# Recognition of PhnG by a helical minibinder

The target was the bacterial phosphonate C-P lyase system protein PhnG.

Target sequence: MKPDTMASSSMQPGITSRKRWMSVLAYAGSARLAEALARLAPPPSFEHVRPPEVGMVMVRGRADGNGGRFNLGEMTMTRCTVALPDGFIGHGYVTGRDKAHAELAAVFDALLQDPGRNPGLMDSVIIPLEREQLAARRAQNEKTAATRVNFFTMVRGED

Starting binder sequence: QKKVTAKILLKILEEPAALAADLGDEIKEQVKEIRKLIRKFAKAEGNEKKQEKLKREIYKKLDSIMIEALQNA

Predicted starting complex, target first:
């Protein structure tokens, strides 16, 4: 099996890689992120631009891909924005009211933008959490697919 | 806590705008509206009440863009 070249290609710095780790951070357990942060030596310095704040946000959806957007409803979210001394800005957005989670997500988002820190943090924090989240999603999809296959077998005469 | 200036607001908009860029023209228009609000924020220097109101409005719109970007991640 070849060494992984897909991670290099699919994880180019930029929009796709950033959306990937921000999503992982948003679904992560705050205890896991706190442990990961505590292992950093020295601990990172940062300042709040937007301190952790709980609030309601309007969630919007799209009708049938026609481009029209509509309000789905309000959701409780916690958000935080931090700045590192070298100028990187991190954003944390998490559902619920966990201020520590939002802050940790913001700090890791900022750290991950640093090319010197990114490979280590991707390997030790983001990828392990992502695997757990994908495995859980895959297990749920396999239950759904198995149900559909049984239904299709009965309806379409497939064995 | 860092004082929030128009320059800082423009800097914190960079990542949400980039993250949302592939979500279509409506999001691009929302980014343009946020930039307009930031310009109004800069012009309101000296009017703390107006600047605070504009900052809250800017953050609300930024949060909406960020949440939509993350929903599609």
């Amino acid at each position: 099996m070849k060494p992984d070249t897909m991670a290099s290609s699919s994880m180019q710095p930029g929009i796709t890689s950033r959306k990937r780790w921000m999503s992982v951070l948003a679904y992560a357990g705050s205890a896991r992120l706190a442990e990961a942060l505590a292992r950093l030596a020295p601990p990172p310095s940062f300042e709040h631009v937007r301190p952790p704040e709980v609030g309601m946000v309007m969630v919007r959806g799209r009708a049938d891909g026609n481009g029209g957007r509509f309000n789905l409803g309000e959701m409780t979210m916690t958000r935080c924005t931090v700045a590192l001394p070298d100028g990187f800005i991190g954003h944390g957005y998490v559902t619920g009211r966990d201020k520590a989670h939002a802050e940790l997500a913001a700090v890791f988002d900022a750290l991950l933008q640093d090319p010197g820190r990114n490979p280590g943090l991707m390997d030790s924090v983001i990828i392990p959490l992502e695997r757990e989240q994908l495995a859980a999603r895959r297990a749920q999809n396999e239950k759904t697919a198995a149900t559909r296959v049984n239904f299709f077998t009965m309806v379409r005469g497939e064995d | 806590q860092k004082k929030v200036t128009a320059k800082i607001l423009l800097k914190i908009l960079e990542e949400p705008a980039a993250l949302a860029a592939d979500l279509g023209d409506e999001i691009k228009e929302q980014v343009k509206e946020i930039r307009k609000l930031i310009r109004k924020f800069a012009k309101a220097e000296g009017n703390e009440k107006k600047q605070e109101k504009l900052k809250r409005e800017i953050y609300k719109k930024l949060d909406s863009i960020m949440i939509e970007a993350l929903q599609n991640a």

All structures and binding effects described here were computed predictions, not measurements.

## The third helix and the N-terminal loop

The first step put tyrosine in place of both Asp63 and Ile67, and serine in place of Leu70, in the binder's third helix. In prediction, this variant looked like a far worse binder than the template, meaning the best design so far, here the starting one. Asp63 had formed salt bridges with target Arg50 and Arg79 and a hydrogen bond with target Tyr93. Ile67 had rested on target Val57 and Met77, and Leu70 on target Met22 and Tyr93. The variant could not be placed reliably, probably because charge pairing and nonpolar fit were disturbed together.

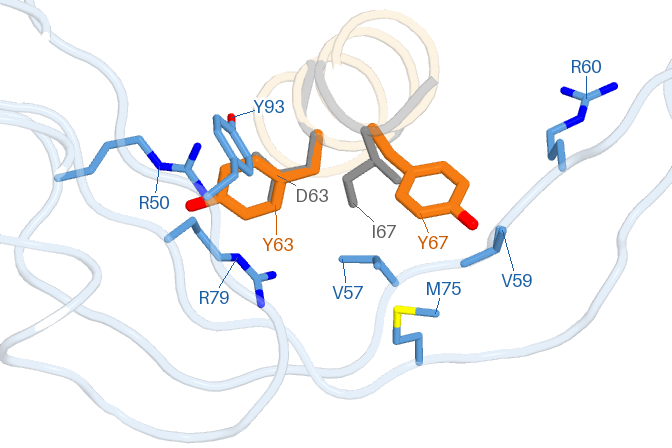
Tyrosine in place of Asp63 and Ile67 near target Arg50, Val57, Arg79 and Tyr93, with the variant laid onto the earlier pose, old side chains gray, new ones orange and target residues blue. These views use one predicted model apiece and draw its polar contacts as dashes; the description keeps to bonds found in a majority of the models.

The second step introduced methionine in place of Gln1, in the N-terminal loop, and glutamine in place of Tyr59, in the third helix. Predicted binding was worse than that of the template. Both positions kept their target partners, Pro51 and Arg50 respectively. Glutamine offers an arginine less flat surface than an aromatic ring does, which may explain the decline, although the methionine could have contributed.

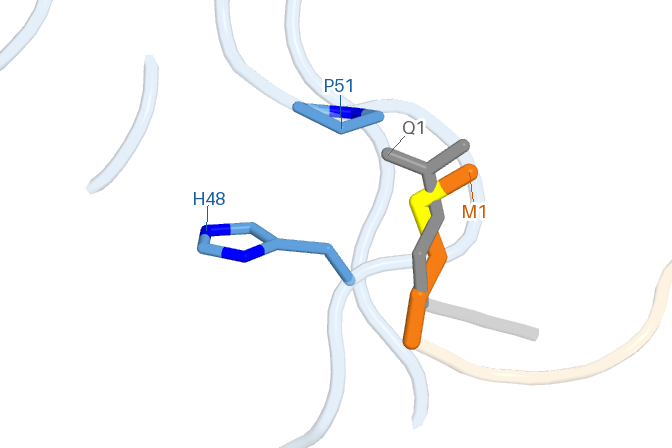
Methionine in place of Gln1, beside target His48 and Pro51.

The third step put aspartate in place of Lys11 and methionine in place of Leu23, both in the first helix. In the modelled complex, the variant bound less favorably than the template. Lys11 had lain against target Ile89, which the shorter aspartate hardly reached, and a backbone hydrogen bond between position 23 and target Arg62 disappeared. Either loss may have mattered.

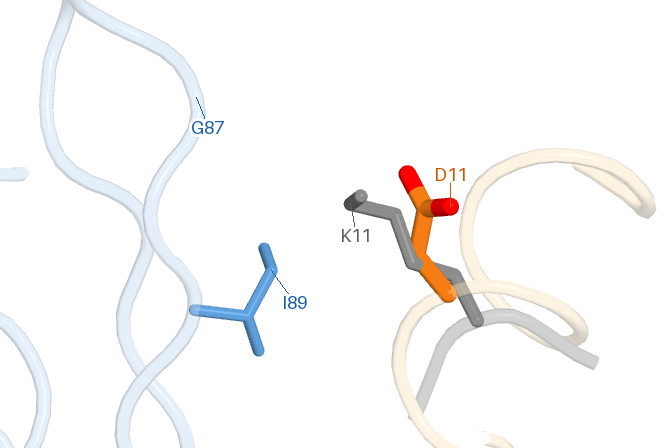
Aspartate in place of Lys11, near target Gly87 and Ile89.

Proline in place of Lys2 and arginine in place of Tyr59 made up the fourth step. They left the binder's predicted hold far looser than the template's, and no dependable pose emerged. Lys2 had shared a backbone hydrogen bond with target His48, a pairing that proline, rigid and without an amide hydrogen, could disrupt. Arginine at 59 would also have faced the like charge of target Arg50.

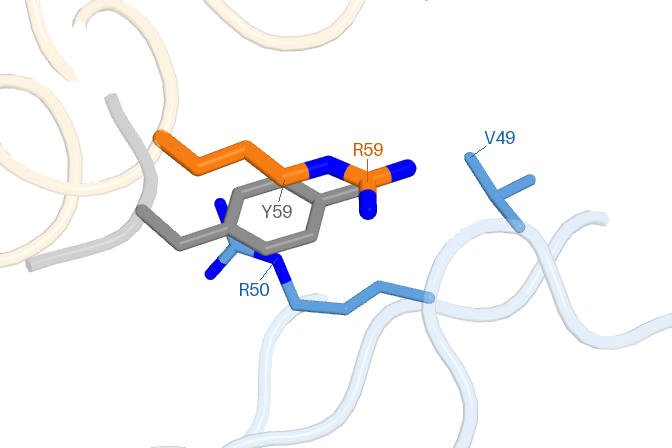
Arginine in place of Tyr59, with target Val49 and Arg50.

The fifth step, tryptophan in place of Tyr59, yielded a binder predicted to grip the target more firmly than the template. Tyrosine had packed only against target Arg50, whereas tryptophan also covered Val49 and Thr81, and binder Ile67 gained contact with target Tyr93. The broader ring probably buried more of the target's strand surface, a reading consistent with the poorer variants carrying glutamine or arginine here. This design became the template.

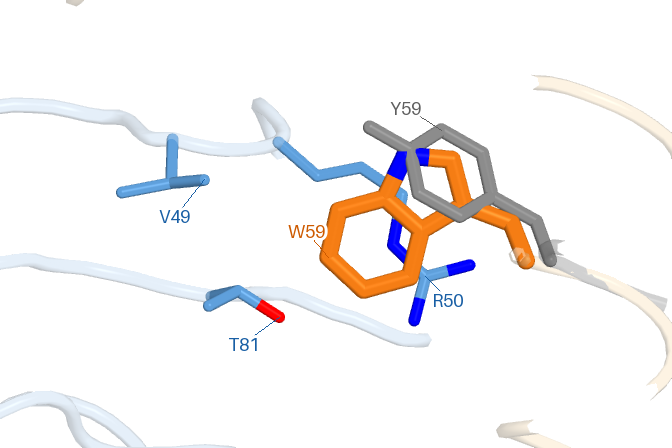
Tryptophan in place of Tyr59, against target Val49, Arg50 and Thr81.

## The first helix and the rim of the interface

The sixth step placed glutamine instead of Glu15, in the first helix, and arginine instead of Gln30, in the second. Computed affinity improved over the template. Glu15 had formed a salt bridge with target Arg18 and a hydrogen bond with His91. Glutamine hydrogen-bonded to both and also to the backbone of target Ile89, plausibly because an amide can donate as well as accept. Arg30 sat near the like charge of target Arg60, and salt bridges from binder Glu26 and Glu68 to target Arg69 and Arg62, respectively, were lost. Glutamine was thus the likelier source of the gain, though it was never tested alone. Both substitutions entered the template.

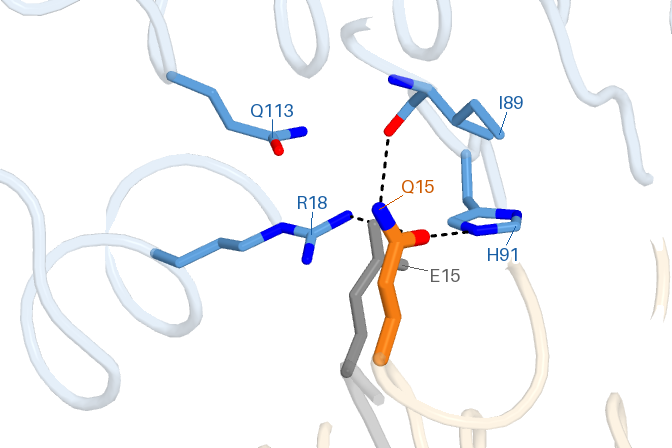
Glutamine in place of Glu15, among target Arg18, Ile89 and His91.

With proline in place of Val4, the seventh step gave what looked, in the model, like a worse binder than the template. Valine had packed against target Val49, which proline only grazed. The backbone hydrogen bond between binder Lys2 and target His48 was also lost, suggesting that proline bent the loop away from the target's strand.

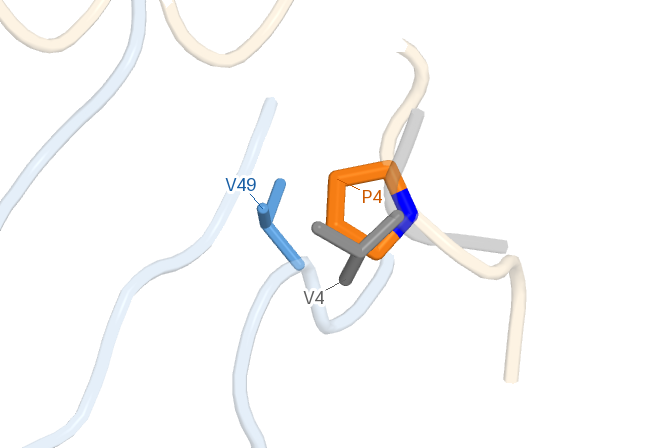
Proline in place of Val4, beside target Val49.

The eighth step combined serine in place of Gln1, proline in place of Asp25 and tyrosine in place of Lys28. Expected binding was on par with that of the template, which was retained. Serine only brushed target His48 and Pro51, where glutamine had packed on Pro51. The other two positions, in the second helix, had no lasting contact with the target before or after.

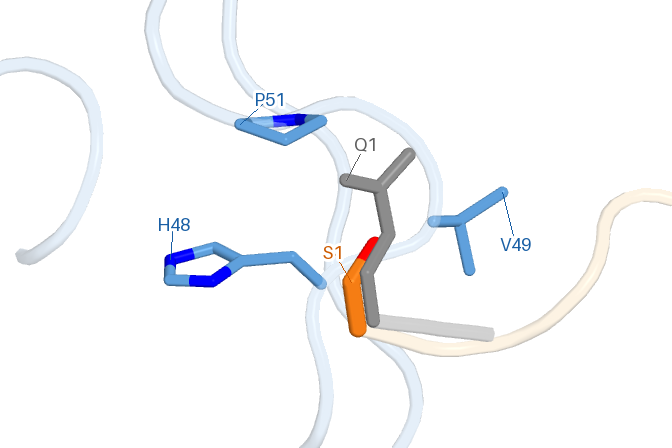
Serine in place of Gln1, near target His48, Val49 and Pro51.

The ninth step tested serine in place of Gln1 alone. In the computed complex, this variant bound about as favorably as the template and was not kept. Contact with target Pro51 again thinned, while binder Leu70 picked up target Phe152. The packing of the terminal side chain apparently counted for little.

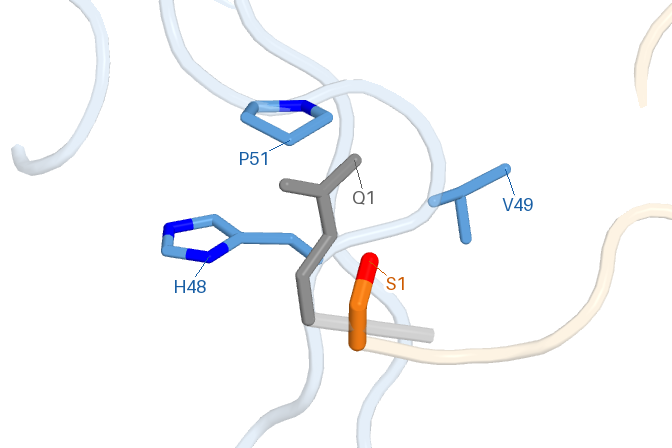
Serine in place of Gln1 as a single substitution, with target His48, Val49 and Pro51.

## The helical scaffold and the strand-facing surface

Lysine in place of Glu33 and alanine in place of Leu62, in the second and third helices, formed the tenth step. They left the predicted hold looser than the template's. Neither position engaged the target directly, yet binder Val4 lost its packing on target Val49. The contacts did not settle the cause, though removing a leucine may have weakened the binder's internal support.

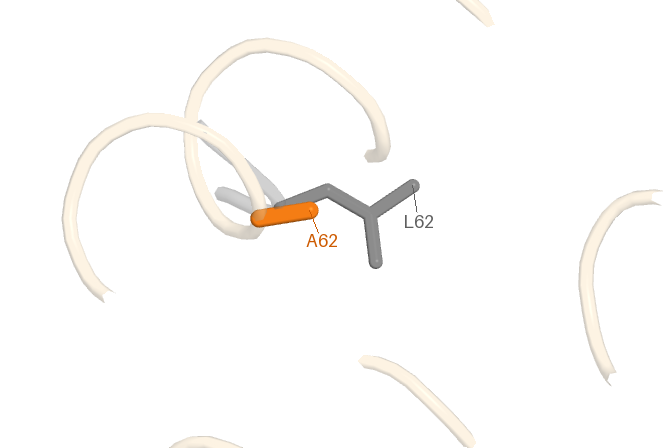
Alanine in place of Leu62, with no target residue close enough to be drawn.

The eleventh step, arginine in place of Ile12 in the first helix, yielded a binder expected to grip far less firmly than the template. Isoleucine had packed on target Ile89. Arginine instead lay against target Gly87 and Phe88 and hydrogen-bonded to the backbone of Asp86, and the whole binder shifted. Binder Lys2 lost its salt bridge with target Glu47, and binder Val4 and Lys11 also lost contacts. A long, charged side chain apparently could not occupy the isoleucine's site without upsetting its surroundings.

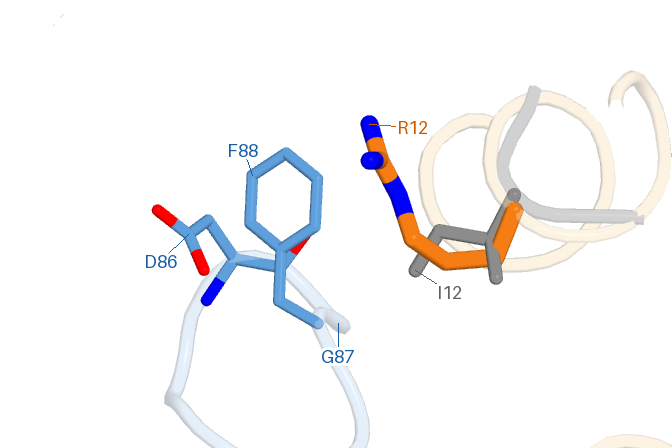
Arginine in place of Ile12, near target Asp86, Gly87 and Phe88, with the old binder laid onto the new pose.

The twelfth step put arginine in place of Lys36 and Lys61, and glutamate in place of Lys43. In silico, affinity was on par with the template, which stayed unchanged. None of these positions, in the second and third helices, touched the target persistently, which probably explained why even a charge reversal was tolerated.

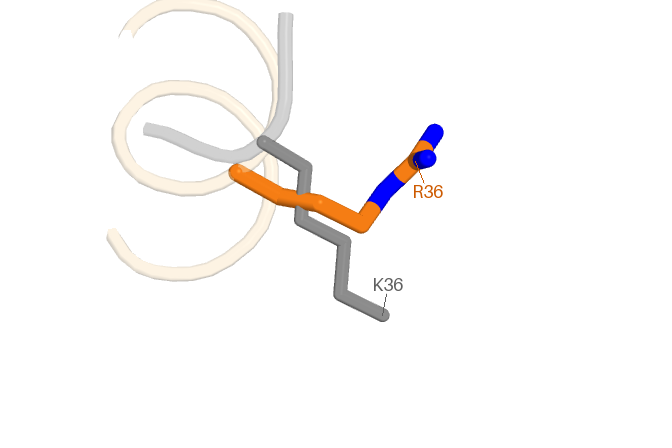
Arginine in place of Lys36, with no target residue within drawing range.

The thirteenth step combined asparagine in place of Lys2, arginine in place of Ile12 and serine in place of Asn72. The variant was predicted to be a far worse binder than the template. Position 2 lost its salt bridge with target Glu47 and its backbone bond with His48. Arg12 now packed on target Val49 and His91, close to the positive charge of Arg50. Position 72, in the third helix, switched its hydrogen bond from target Arg69 to Lys19, while binder Leu19 and Asp22 lost their bonds to that lysine. Given its effect alone, Arg12 could have accounted for much of the decline.

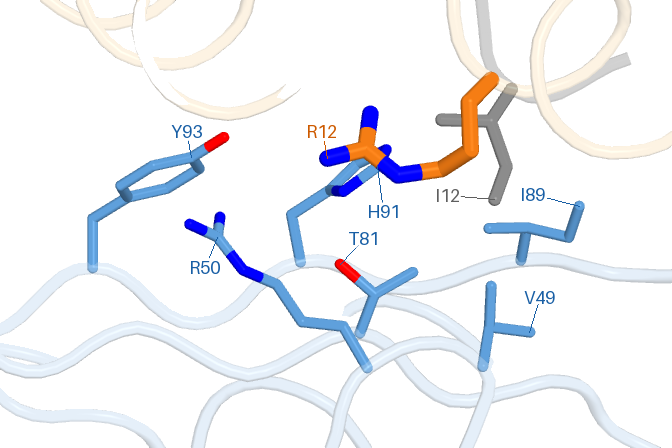
Arginine in place of Ile12, among target Val49, Arg50, Ile89 and His91.

After the fourteenth step, arginine in place of Lys32, predicted binding matched that of the template, which was kept. This second-helix position retained its charge and remained clear of the target.

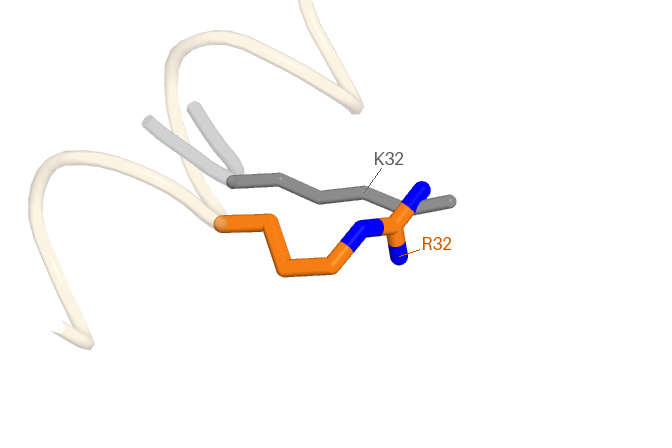
Arginine in place of Lys32, with no target residue near enough to show.

The fifteenth step put aspartate in place of Glu48, in the third helix. The modelled variant bound about as favorably as the template and was set aside. Neither acid made a lasting target contact, so the shorter chain presumably cost nothing.

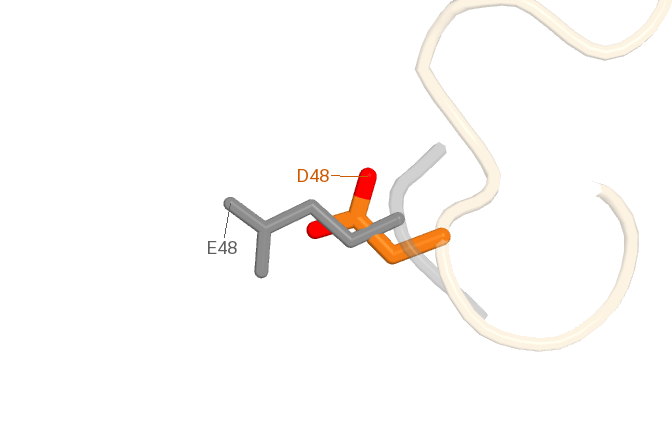
Aspartate in place of Glu48, with no target residue close enough to appear.

Serine in place of Gln1 returned in the sixteenth step, with glutamate in place of Lys40. The pair left the predicted hold much as it was, and the template stood. Serine again only skimmed target His48 and Pro51, and position 40, in the second helix, stayed off the interface. A salt bridge between binder Glu68 and target Arg60 vanished without evident penalty.

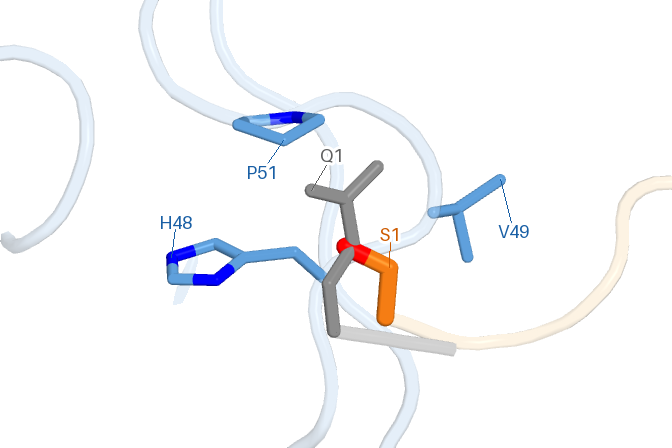
Serine in place of Gln1, alongside target His48, Val49 and Pro51.

## The patch around target Met22, His91 and Tyr93

The seventeenth step introduced glutamate in place of Gln1, histidine in place of Glu26 and phenylalanine in place of Met66. It yielded a binder computed to grip more firmly than the template. In the third helix, Met66 had packed on target His91 and Tyr93, and phenylalanine reached Met22 as well, plausibly filling the space between the target's helix and strands. His26 packed on target Arg69, whereas glutamate had merely grazed Arg60, and position 1 stayed on target Pro51. The hydrogen bond from binder Gln15 to target Arg18 was lost. No substitution could be credited separately, and all three entered the template.

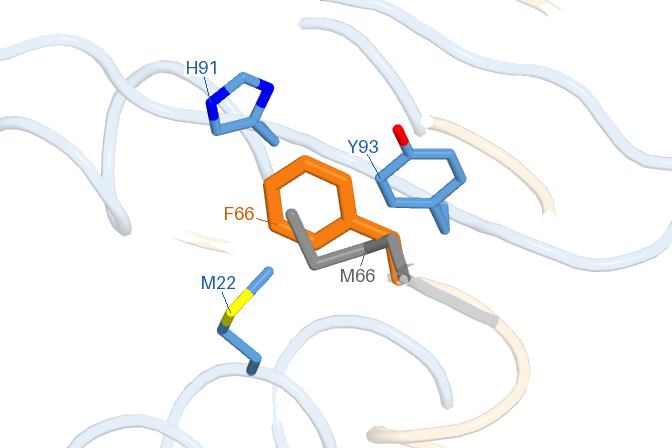
Phenylalanine in place of Met66, against target Met22, His91 and Tyr93.

The eighteenth step put methionine in place of Ile12 and histidine in place of Phe66. Computed affinity fell far below that of the template. Position 12 kept target His91 but exchanged Ile89 for Thr81, and the smaller, more polar histidine lost target Met22. Binder Trp59 and Ile67 also parted from target Thr81 and Met77, respectively. Nonpolar packing seemed to have loosened across the interface, although the two substitutions were not separated.

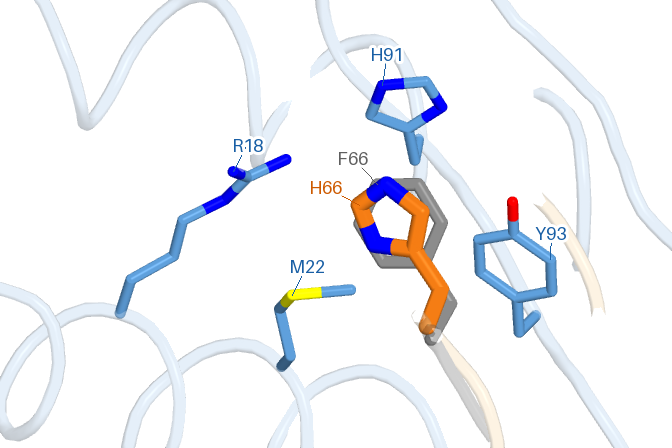
Histidine in place of Phe66, near target Arg18, Met22, His91 and Tyr93.

## What the predictions favored at this surface

The best design came from the seventeenth step and was predicted to bind far better than the starting one, with a confidently modelled interface. Its substitutions were Glu1, Gln15, His26, Arg30, Trp59 and Phe66.

Final binder sequence: EKKVTAKILLKILEQPAALAADLGDHIKERVKEIRKLIRKFAKAEGNEKKQEKLKREIWKKLDSIFIEALQNA

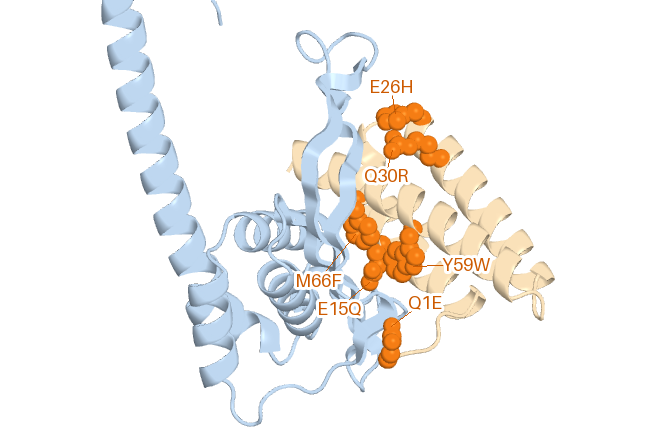
The final complex, with the target pale blue, the binder pale orange and the side chains that differ from the start shown as orange spheres.

The predictions favored broad aromatic and nonpolar coverage from the binder's third helix. Tryptophan at 59, the only gain traced to a single substitution, spanned target Val49, Arg50 and Thr81. Phenylalanine at 66, supported only in combination, met target Met22, His91 and Tyr93, with binder Ile67 and Leu70 extending that coverage. Beside them, an acid at 63 paired with target Arg50 and Arg79.

In the first helix, the favored design had isoleucine at 12 and a long side chain at 11 against target Ile89, and an amide at 15 bonded to target His91 and the backbone of Ile89. The N-terminal loop did best with Lys2 paired to target Glu47 and His48.

The predictions argued against arginine at binder position 12 and proline at 4. Less directly, they disfavored proline at 2, glutamine or arginine at 59, histidine at 66 and trimming Leu62. Serine at position 1 and most substitutions away from the target made little predicted difference.